Target, an acyl carrier protein from Nocardioides sp.: MTDLTVKERIRAILADHAKLGTDATALSDTDDLYSAGMTSHASVTVMLACEDEWDIEFPQQMLKKSTFSSVGAIAEALAELEITDESVAS

Starting design, a 92-residue minibinder: MSSLSKSTKKQLKEVLKQLIAILLDPSPKDAAAIDALFDAAHAIVKDDEELRRKFERIERKARKAIENGDDEGIREVIREIKDLIKELFGNQ

The binder meets the target with two helices. Helix 1 and the following loop lie against target Ser40, His41, Val44, Thr45 and Leu63 to Lys65. Helix 4 faces target Met47, Leu48, Glu51, Glu57, Gln60 and Leu63. All structures and binding outcomes here come from prediction, and none has been measured. Mutations are always in the binder, and each variant is built on and compared with the reference, the best design so far.

## Variant 1

Ala21 to Leu, in helix 1, is paired with Arg75 to Phe, in helix 4. Ala21 rests on target Ser40, and Arg75 lies against target Gln60, near the like-charged Lys64. According to the prediction, the variant binds far worse than the reference. It has no reliable docked position, so crowding at Ser40 or the loss of a polar group beside Gln60 can only be suspected.

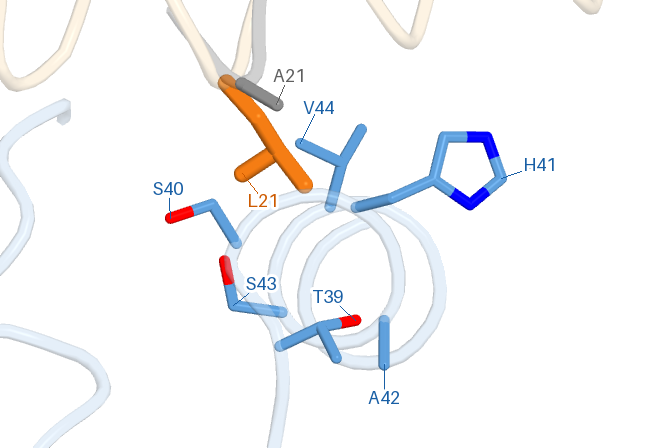
Ala21 to Leu near target Ser40 and His41, overlaid on the reference pose, with the old side chain gray, the new one orange and target residues blue. The close-ups each come from a single predicted structure, whose polar contacts are dashed; the text counts only contacts that most of the models share.

## Variant 2

Gln18 to Phe and Ile20 to Leu alter helix 1 residues that touch target His41 and Val44, respectively. Together they produce a predicted loss in binding. Both keep their partners, but binder Arg79 loses its hydrogen bond to target Gln60. His41 may prefer a polar neighbor, or leucine may fit Val44 less well.

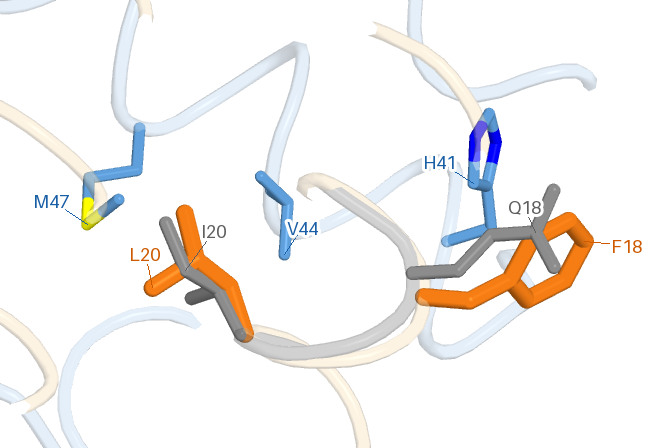
Gln18 to Phe and Ile20 to Leu, with target His41, Val44 and Met47.

## Variant 3

Leu24 to Val shortens a helix 1 side chain lying on target Leu63 and Lys64, while Arg79 to Phe replaces a helix 4 hydrogen-bond donor to target Gln60. Introducing them sharply decreases predicted affinity. The complex is too uncertain to assign contacts. Valine may fall short of Leu63, though the new aromatic ring could equally be responsible.

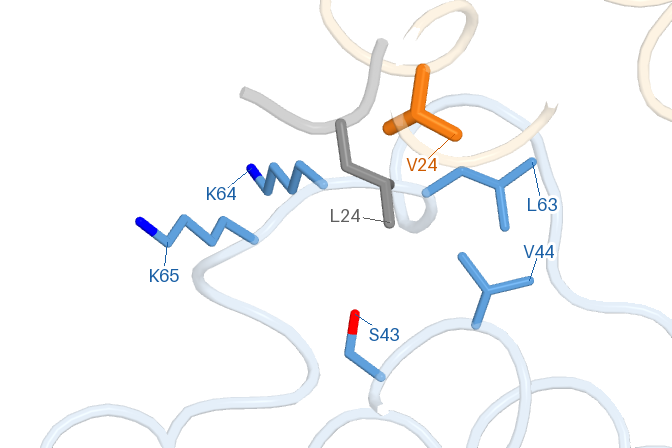
Leu24 to Val, with target Leu63, Lys64 and Lys65.

## Variant 4

Asp25 to Val changes the loop residue that forms a salt bridge with target Lys65, and Arg75 to Phe again changes the neighbor of target Gln60. The pair likely makes a much looser binder. No dependable pose emerges. Valine cannot pair with a lysine's charge, but Phe75, shared with variant 1, is also a suspect.

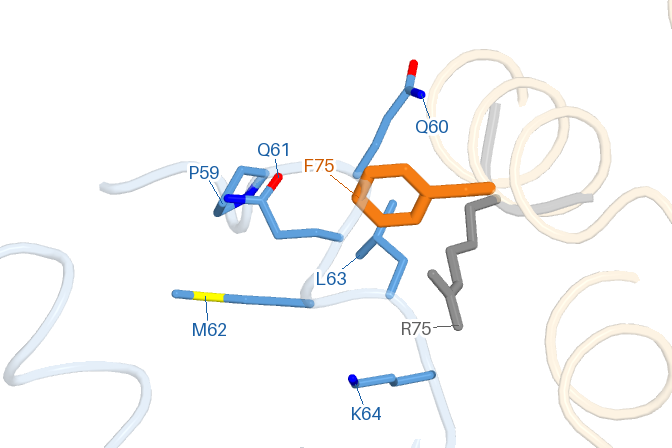
Arg75 to Phe, overlaid on the reference pose, with target Pro59 to Lys64.

## Variant 5

Gln18 to Asn shortens the side chain on target His41, and Asp83 to Asn neutralizes a helix 4 acid close to target Glu57. The variant is predicted to bind about as well as the reference. Each asparagine only grazes its partner. Any relief of repulsion at Glu57 appears small or is offset by reduced contact with His41.

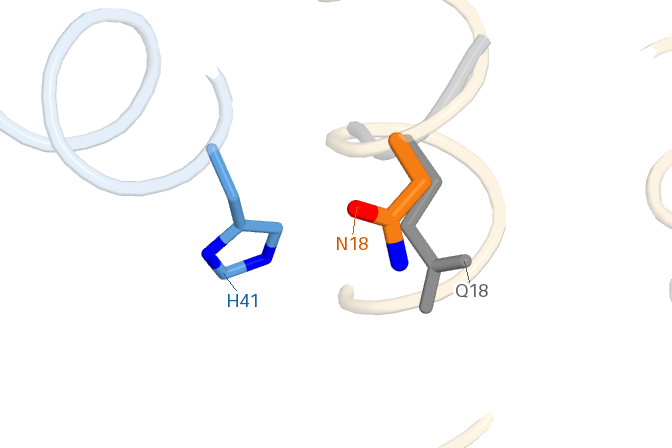
Gln18 to Asn, with target His41.

## Variant 6

Arg75 to Gln and Glu76 to His change adjacent helix 4 residues that both touch target Gln60. They produce essentially no net change in predicted binding. Gln75 contacts target Gln60 and Gln61, and His76 hydrogen-bonds to Gln60 as binder Arg79 ceases to. One polar contact seems to substitute for another.

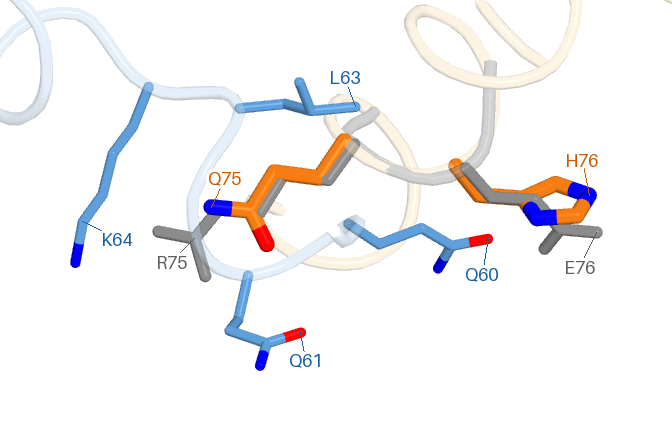
Arg75 to Gln and Glu76 to His, with target Gln60, Gln61, Leu63 and Lys64.

## Variant 7

Gln18 to Asp places an acid where glutamine touches target His41, and Asp83 to Arg reverses the charge facing target Glu57. Introducing them increases predicted affinity, and this variant becomes the reference.

Asp18 hydrogen-bonds to His41, and Arg83 forms a salt bridge with Glu57. Binder Ile85 now reaches target Leu48, while binder Arg79 leaves target Gln60. Since asparagines at positions 18 and 83 made little difference, the gain plausibly comes from forming new polar pairs, although their shares cannot be separated.

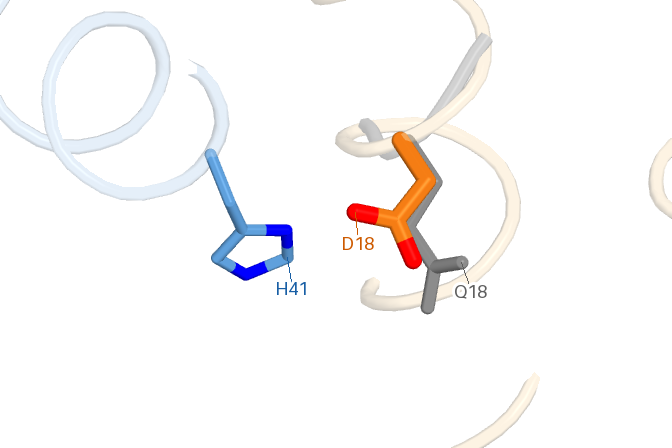
Gln18 to Asp, with target His41.

## Variant 8

Ala21 to Arg enlarges the residue on target Ser40, and Glu76 to Asp shortens one that hydrogen-bonds to target Gln60 in the new reference. The result is likely a much looser binder. Arg21 spreads across target Ser40 and His41, while Asp76 hardly reaches Gln60. As in variant 1, bulk at position 21 may keep helix 1 from seating well.

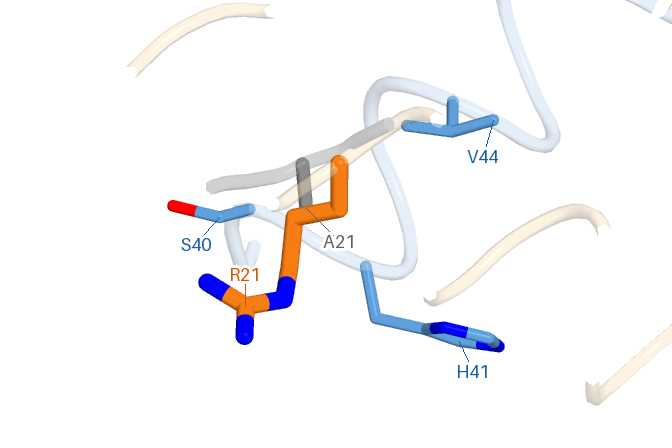
Ala21 to Arg, with target Ser40, His41 and Val44.

## Variant 9

Asp18 to Glu lengthens the acid bonded to target His41, and Ile85 to Ser replaces the helix 4 residue on target Leu48. According to the prediction, the variant binds worse than the reference. Glu18 only brushes His41, and Ser85 has no lasting contact. Charge alone seems insufficient to hold the histidine, but the lost hydrophobic packing could also explain the decline.

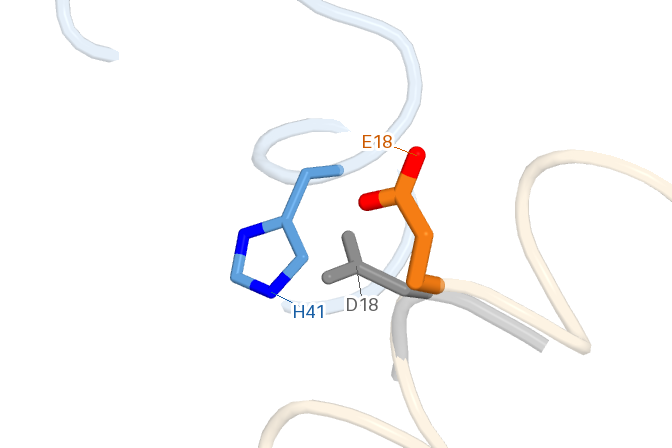
Asp18 to Glu, with target His41.

## Variant 10

Lys82 to Arg and Arg83 to His lie in helix 4. Lys82 rests on target Met47 and Leu48 and pairs with Glu51, while Arg83 pairs with target Glu57. The mutations produce a predicted loss in binding.

Arg82 bridges to both glutamates, touches target Leu63 and hydrogen-bonds to the backbone of target Phe58, but leaves Met47 and Leu48. His83 hydrogen-bonds to Glu57 without a salt bridge. The new polar contacts apparently fail to repay the lost packing or the lost charge at position 83.

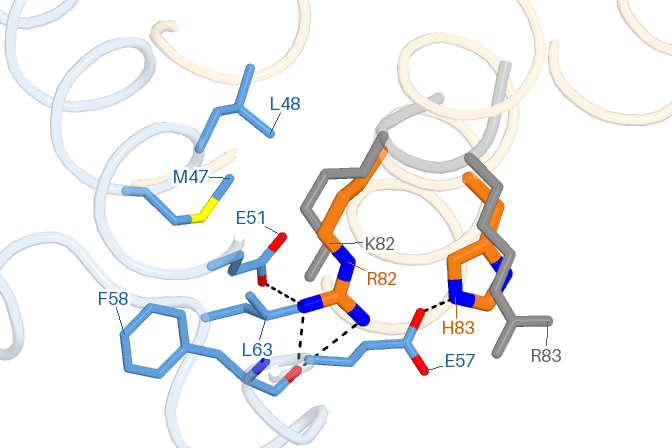
Lys82 to Arg and Arg83 to His, with target Met47, Leu48, Glu51, Glu57, Phe58 and Leu63.

## Variant 11

Arg75 to Lys keeps a positive charge beside target Gln60, and Lys86 to Phe replaces a helix 4 partner of target Glu51. Introducing them leaves predicted affinity about unchanged. Lys75 touches target Gln60 and Leu63, whereas Phe86 makes no steady contact. The salt bridge from position 86 may be dispensable here, or Lys75 may compensate.

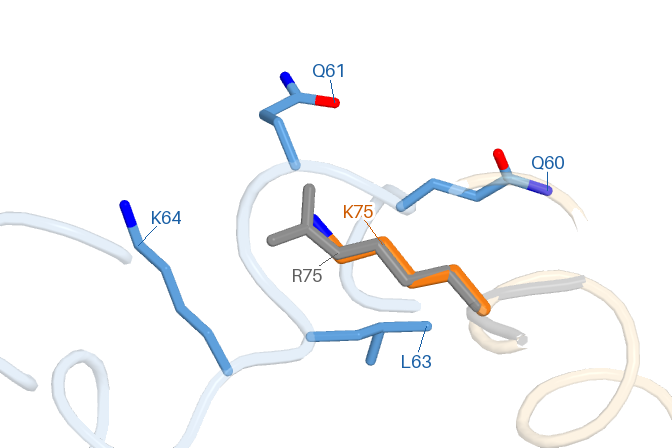
Arg75 to Lys, with target Gln60, Gln61, Leu63 and Lys64.

## Variant 12

Leu19 to Ile alters a helix 1 residue with no persistent target contact, and Glu76 to Gly removes a side chain hydrogen-bonded to target Gln60. The pair likely makes a tighter binder, and this variant becomes the reference.

Ile19 stays off the target, and Gly76 scarcely meets Gln60. However, binder Arg75 now lies against target Lys64 despite their like charges, and binder Arg79 against target Leu63. Glycine may let helix 4 settle closer, or Ile19 may act through the binder's own packing.

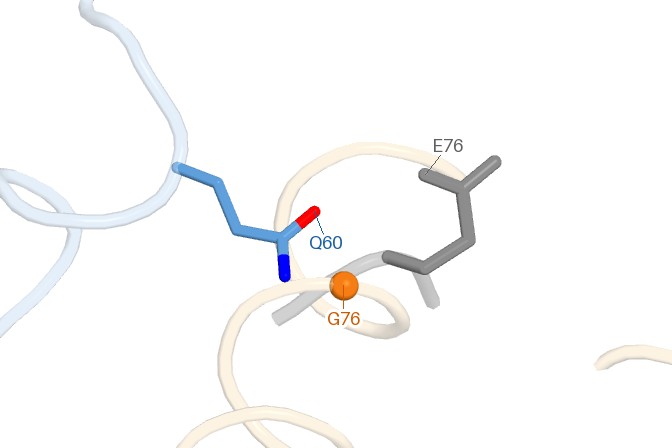
Glu76 to Gly, with target Gln60.

## Variant 13

Arg75 to Leu replaces the residue spanning target Gln60, Leu63 and Lys64, and Lys86 to Tyr replaces the lysine paired with target Glu51. The variant is predicted to bind far worse than the reference. Leu75 keeps Gln60 and Leu63 but misses Lys64, and Tyr86 finds no stable partner. Binder Arg79 also loses its packing on Leu63, as does binder Lys82 on Glu51, suggesting a wider loosening of helix 4.

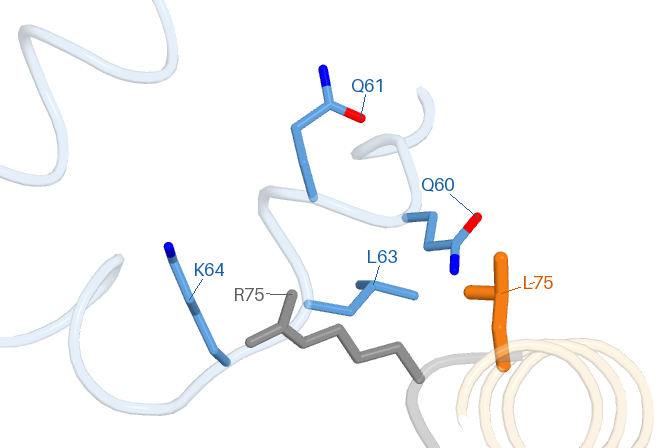
Arg75 to Leu, with target Gln60, Gln61, Leu63 and Lys64.

## Variant 14

Ser27 to Ala changes a loop residue without steady target contact, and Arg79 to Ser shortens the side chain on target Leu63. They produce a predicted loss in binding. Ala27 remains uninvolved, and Ser79 only skims target Glu57, Gln60 and Leu63. Binder Asp25 and Arg75 stop packing on target Lys65 and Lys64, respectively, so the cost may arise away from the mutated sites.

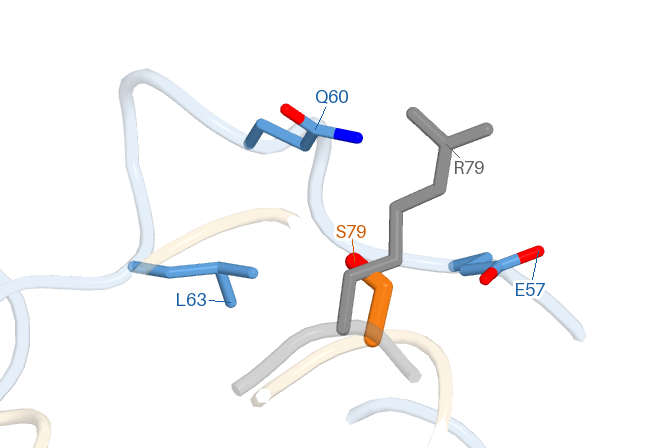
Arg79 to Ser, with target Glu57, Gln60 and Leu63.

## Variant 15

Arg75 to Leu and Arg79 to Ser together replace the arginines covering target Leu63, the first of which also touches Gln60 and Lys64. Introducing them greatly decreases predicted affinity. Leu75 again misses Lys64, and Ser79 makes only glancing contact. Binder Asp25 loses its salt bridge to target Lys65, and binder Lys82 loses target Glu57 and Leu63. Every variant with Leu or Phe at position 75 has fared badly, whereas Gln and Lys were tolerated, suggesting a need for a long side chain with a polar tip.

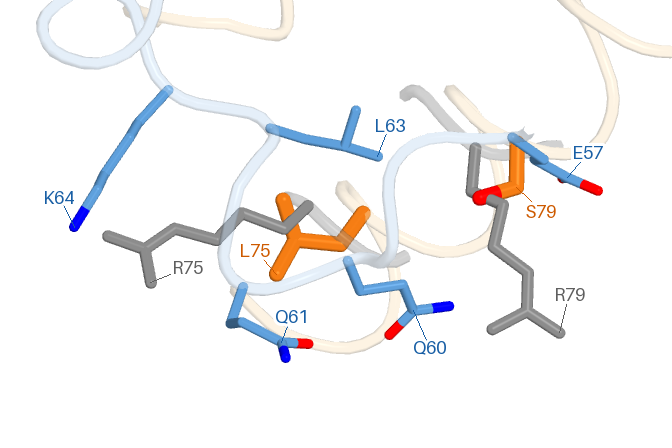
Arg75 to Leu and Arg79 to Ser, with target Glu57, Gln60, Gln61, Leu63 and Lys64.

## Variant 16

Lys17 to Met is paired with Gln92 to Arg. Lys17, in helix 1, lies across target His41, Val44, Thr45 and Leu48 and hydrogen-bonds to Thr45, while the terminal Gln92 grazes target Asp52. The variant is likely neither tighter nor looser. Met17 retains the packing except on Leu48 but loses the hydrogen bond, and Arg92 does not engage. Lysine's aliphatic stem may therefore matter more than its amine.

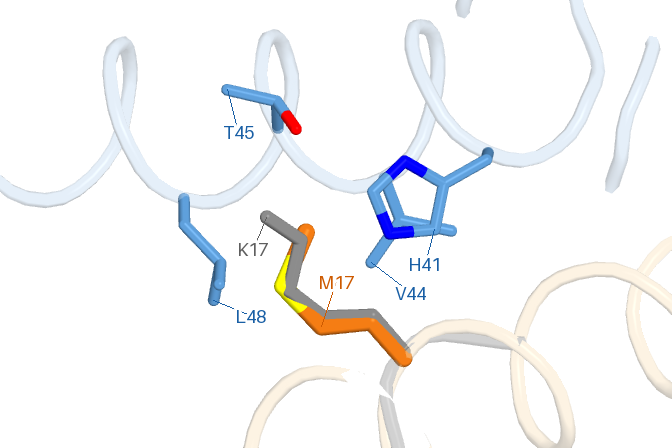
Lys17 to Met, with target His41, Val44, Thr45 and Leu48.

## Variant 17

Lys13 to Ala changes a helix 1 residue with no lasting target contact, and Arg79 to Ser again shortens the residue on target Leu63. According to the prediction, binding is about the same as for the reference. Ala13 stays clear and Ser79 barely reaches the target. Binder Lys17 loses its bond to Thr45, Arg75 its packing on Lys64, and Lys82 its bridge to Glu57. The contacts do not explain this tolerance, but Arg79 appears not to be essential.

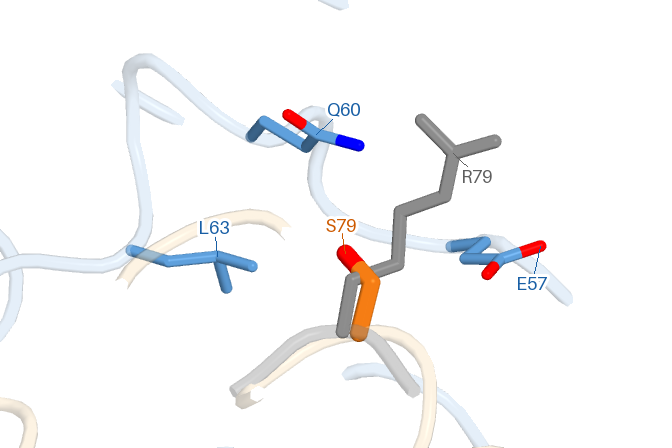
Arg79 to Ser, with target Glu57, Gln60 and Leu63.

## Variant 18

Glu14 to Met replaces a helix 1 acid hydrogen-bonded to target His41, and Lys86 to Tyr again replaces a partner of target Glu51. They produce a predicted loss in binding. Neither new residue holds a contact, and binder Arg79 slips off target Leu63. The tolerance of Phe86 in variant 11 hints that the His41 bond matters more, although both Tyr86 variants lose ground.

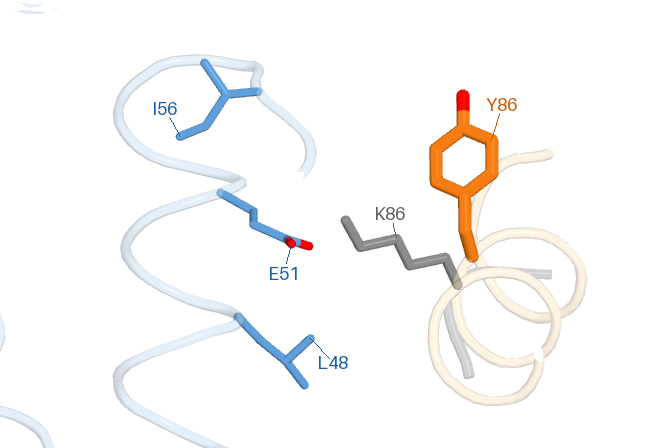
Lys86 to Tyr, with target Leu48, Glu51 and Ile56.

## Variant 19

Glu14 to Thr shortens the residue bonded to target His41, and Ala21 to His puts a ring against target Ser40. Introducing them strongly decreases predicted affinity. The binder cannot be placed with confidence. This fits the earlier results with larger residues at position 21, though losing Glu14 may contribute.

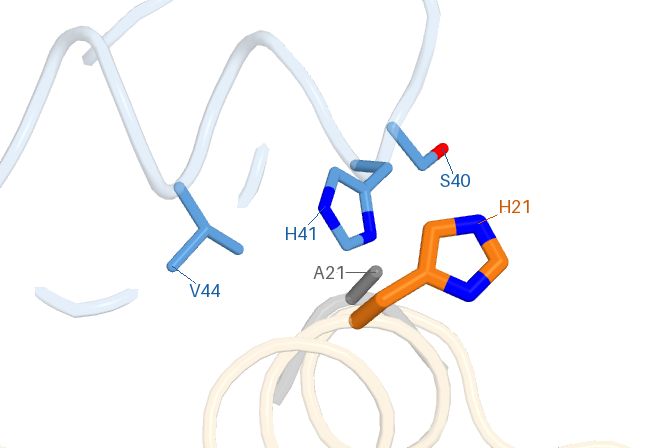
Ala21 to His, with target Ser40, His41 and Val44.

## Final design

The best design is variant 12, which carries Gln18 to Asp, Leu19 to Ile, Glu76 to Gly and Asp83 to Arg. It is predicted to bind far better than the starting design, with a confidently modelled interface.

Final sequence: MSSLSKSTKKQLKEVLKDIIAILLDPSPKDAAAIDALFDAAHAIVKDDEELRRKFERIERKARKAIENGDDEGIRGVIREIKRLIKELFGNQ

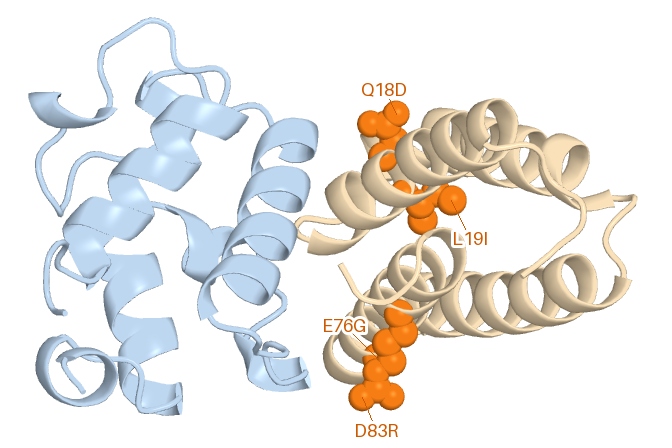
The final complex, with the target pale blue, the binder pale orange and the side chains that differ from the start as orange spheres.

Because mutations were always made in pairs, preferences at single positions are inferences. Along helix 1, the predictions favor hydrogen-bond acceptors around target His41, supplied by Glu14 and the short Asp18, and a small residue, Ala21, against target Ser40. A long side chain at position 17 and Ile20 cover target Val44. Leu24 packs on target Leu63, and the acidic Asp25 pairs with target Lys65.

Along helix 4, the predictions favor positive charge facing target Glu51 and Glu57. Lys82 pairs with both while packing on target Met47, Leu48 and Leu63, and Arg83 adds a bridge to Glu57. Lys86 and Arg79 appear more replaceable. Ile78 and the stem of Arg75 cover Leu63, with position 75 best kept long and polar-tipped. Position 76 needs no side chain, and binder Glu72 hydrogen-bonds to target Gln60 in the final design.

The predictions argue most clearly against bulk at position 21 and against Leu or Phe at position 75. More tentatively, they disfavor an acid facing Glu57 and any change that gives up the hydrogen bonds to His41 or the packing of Lys82.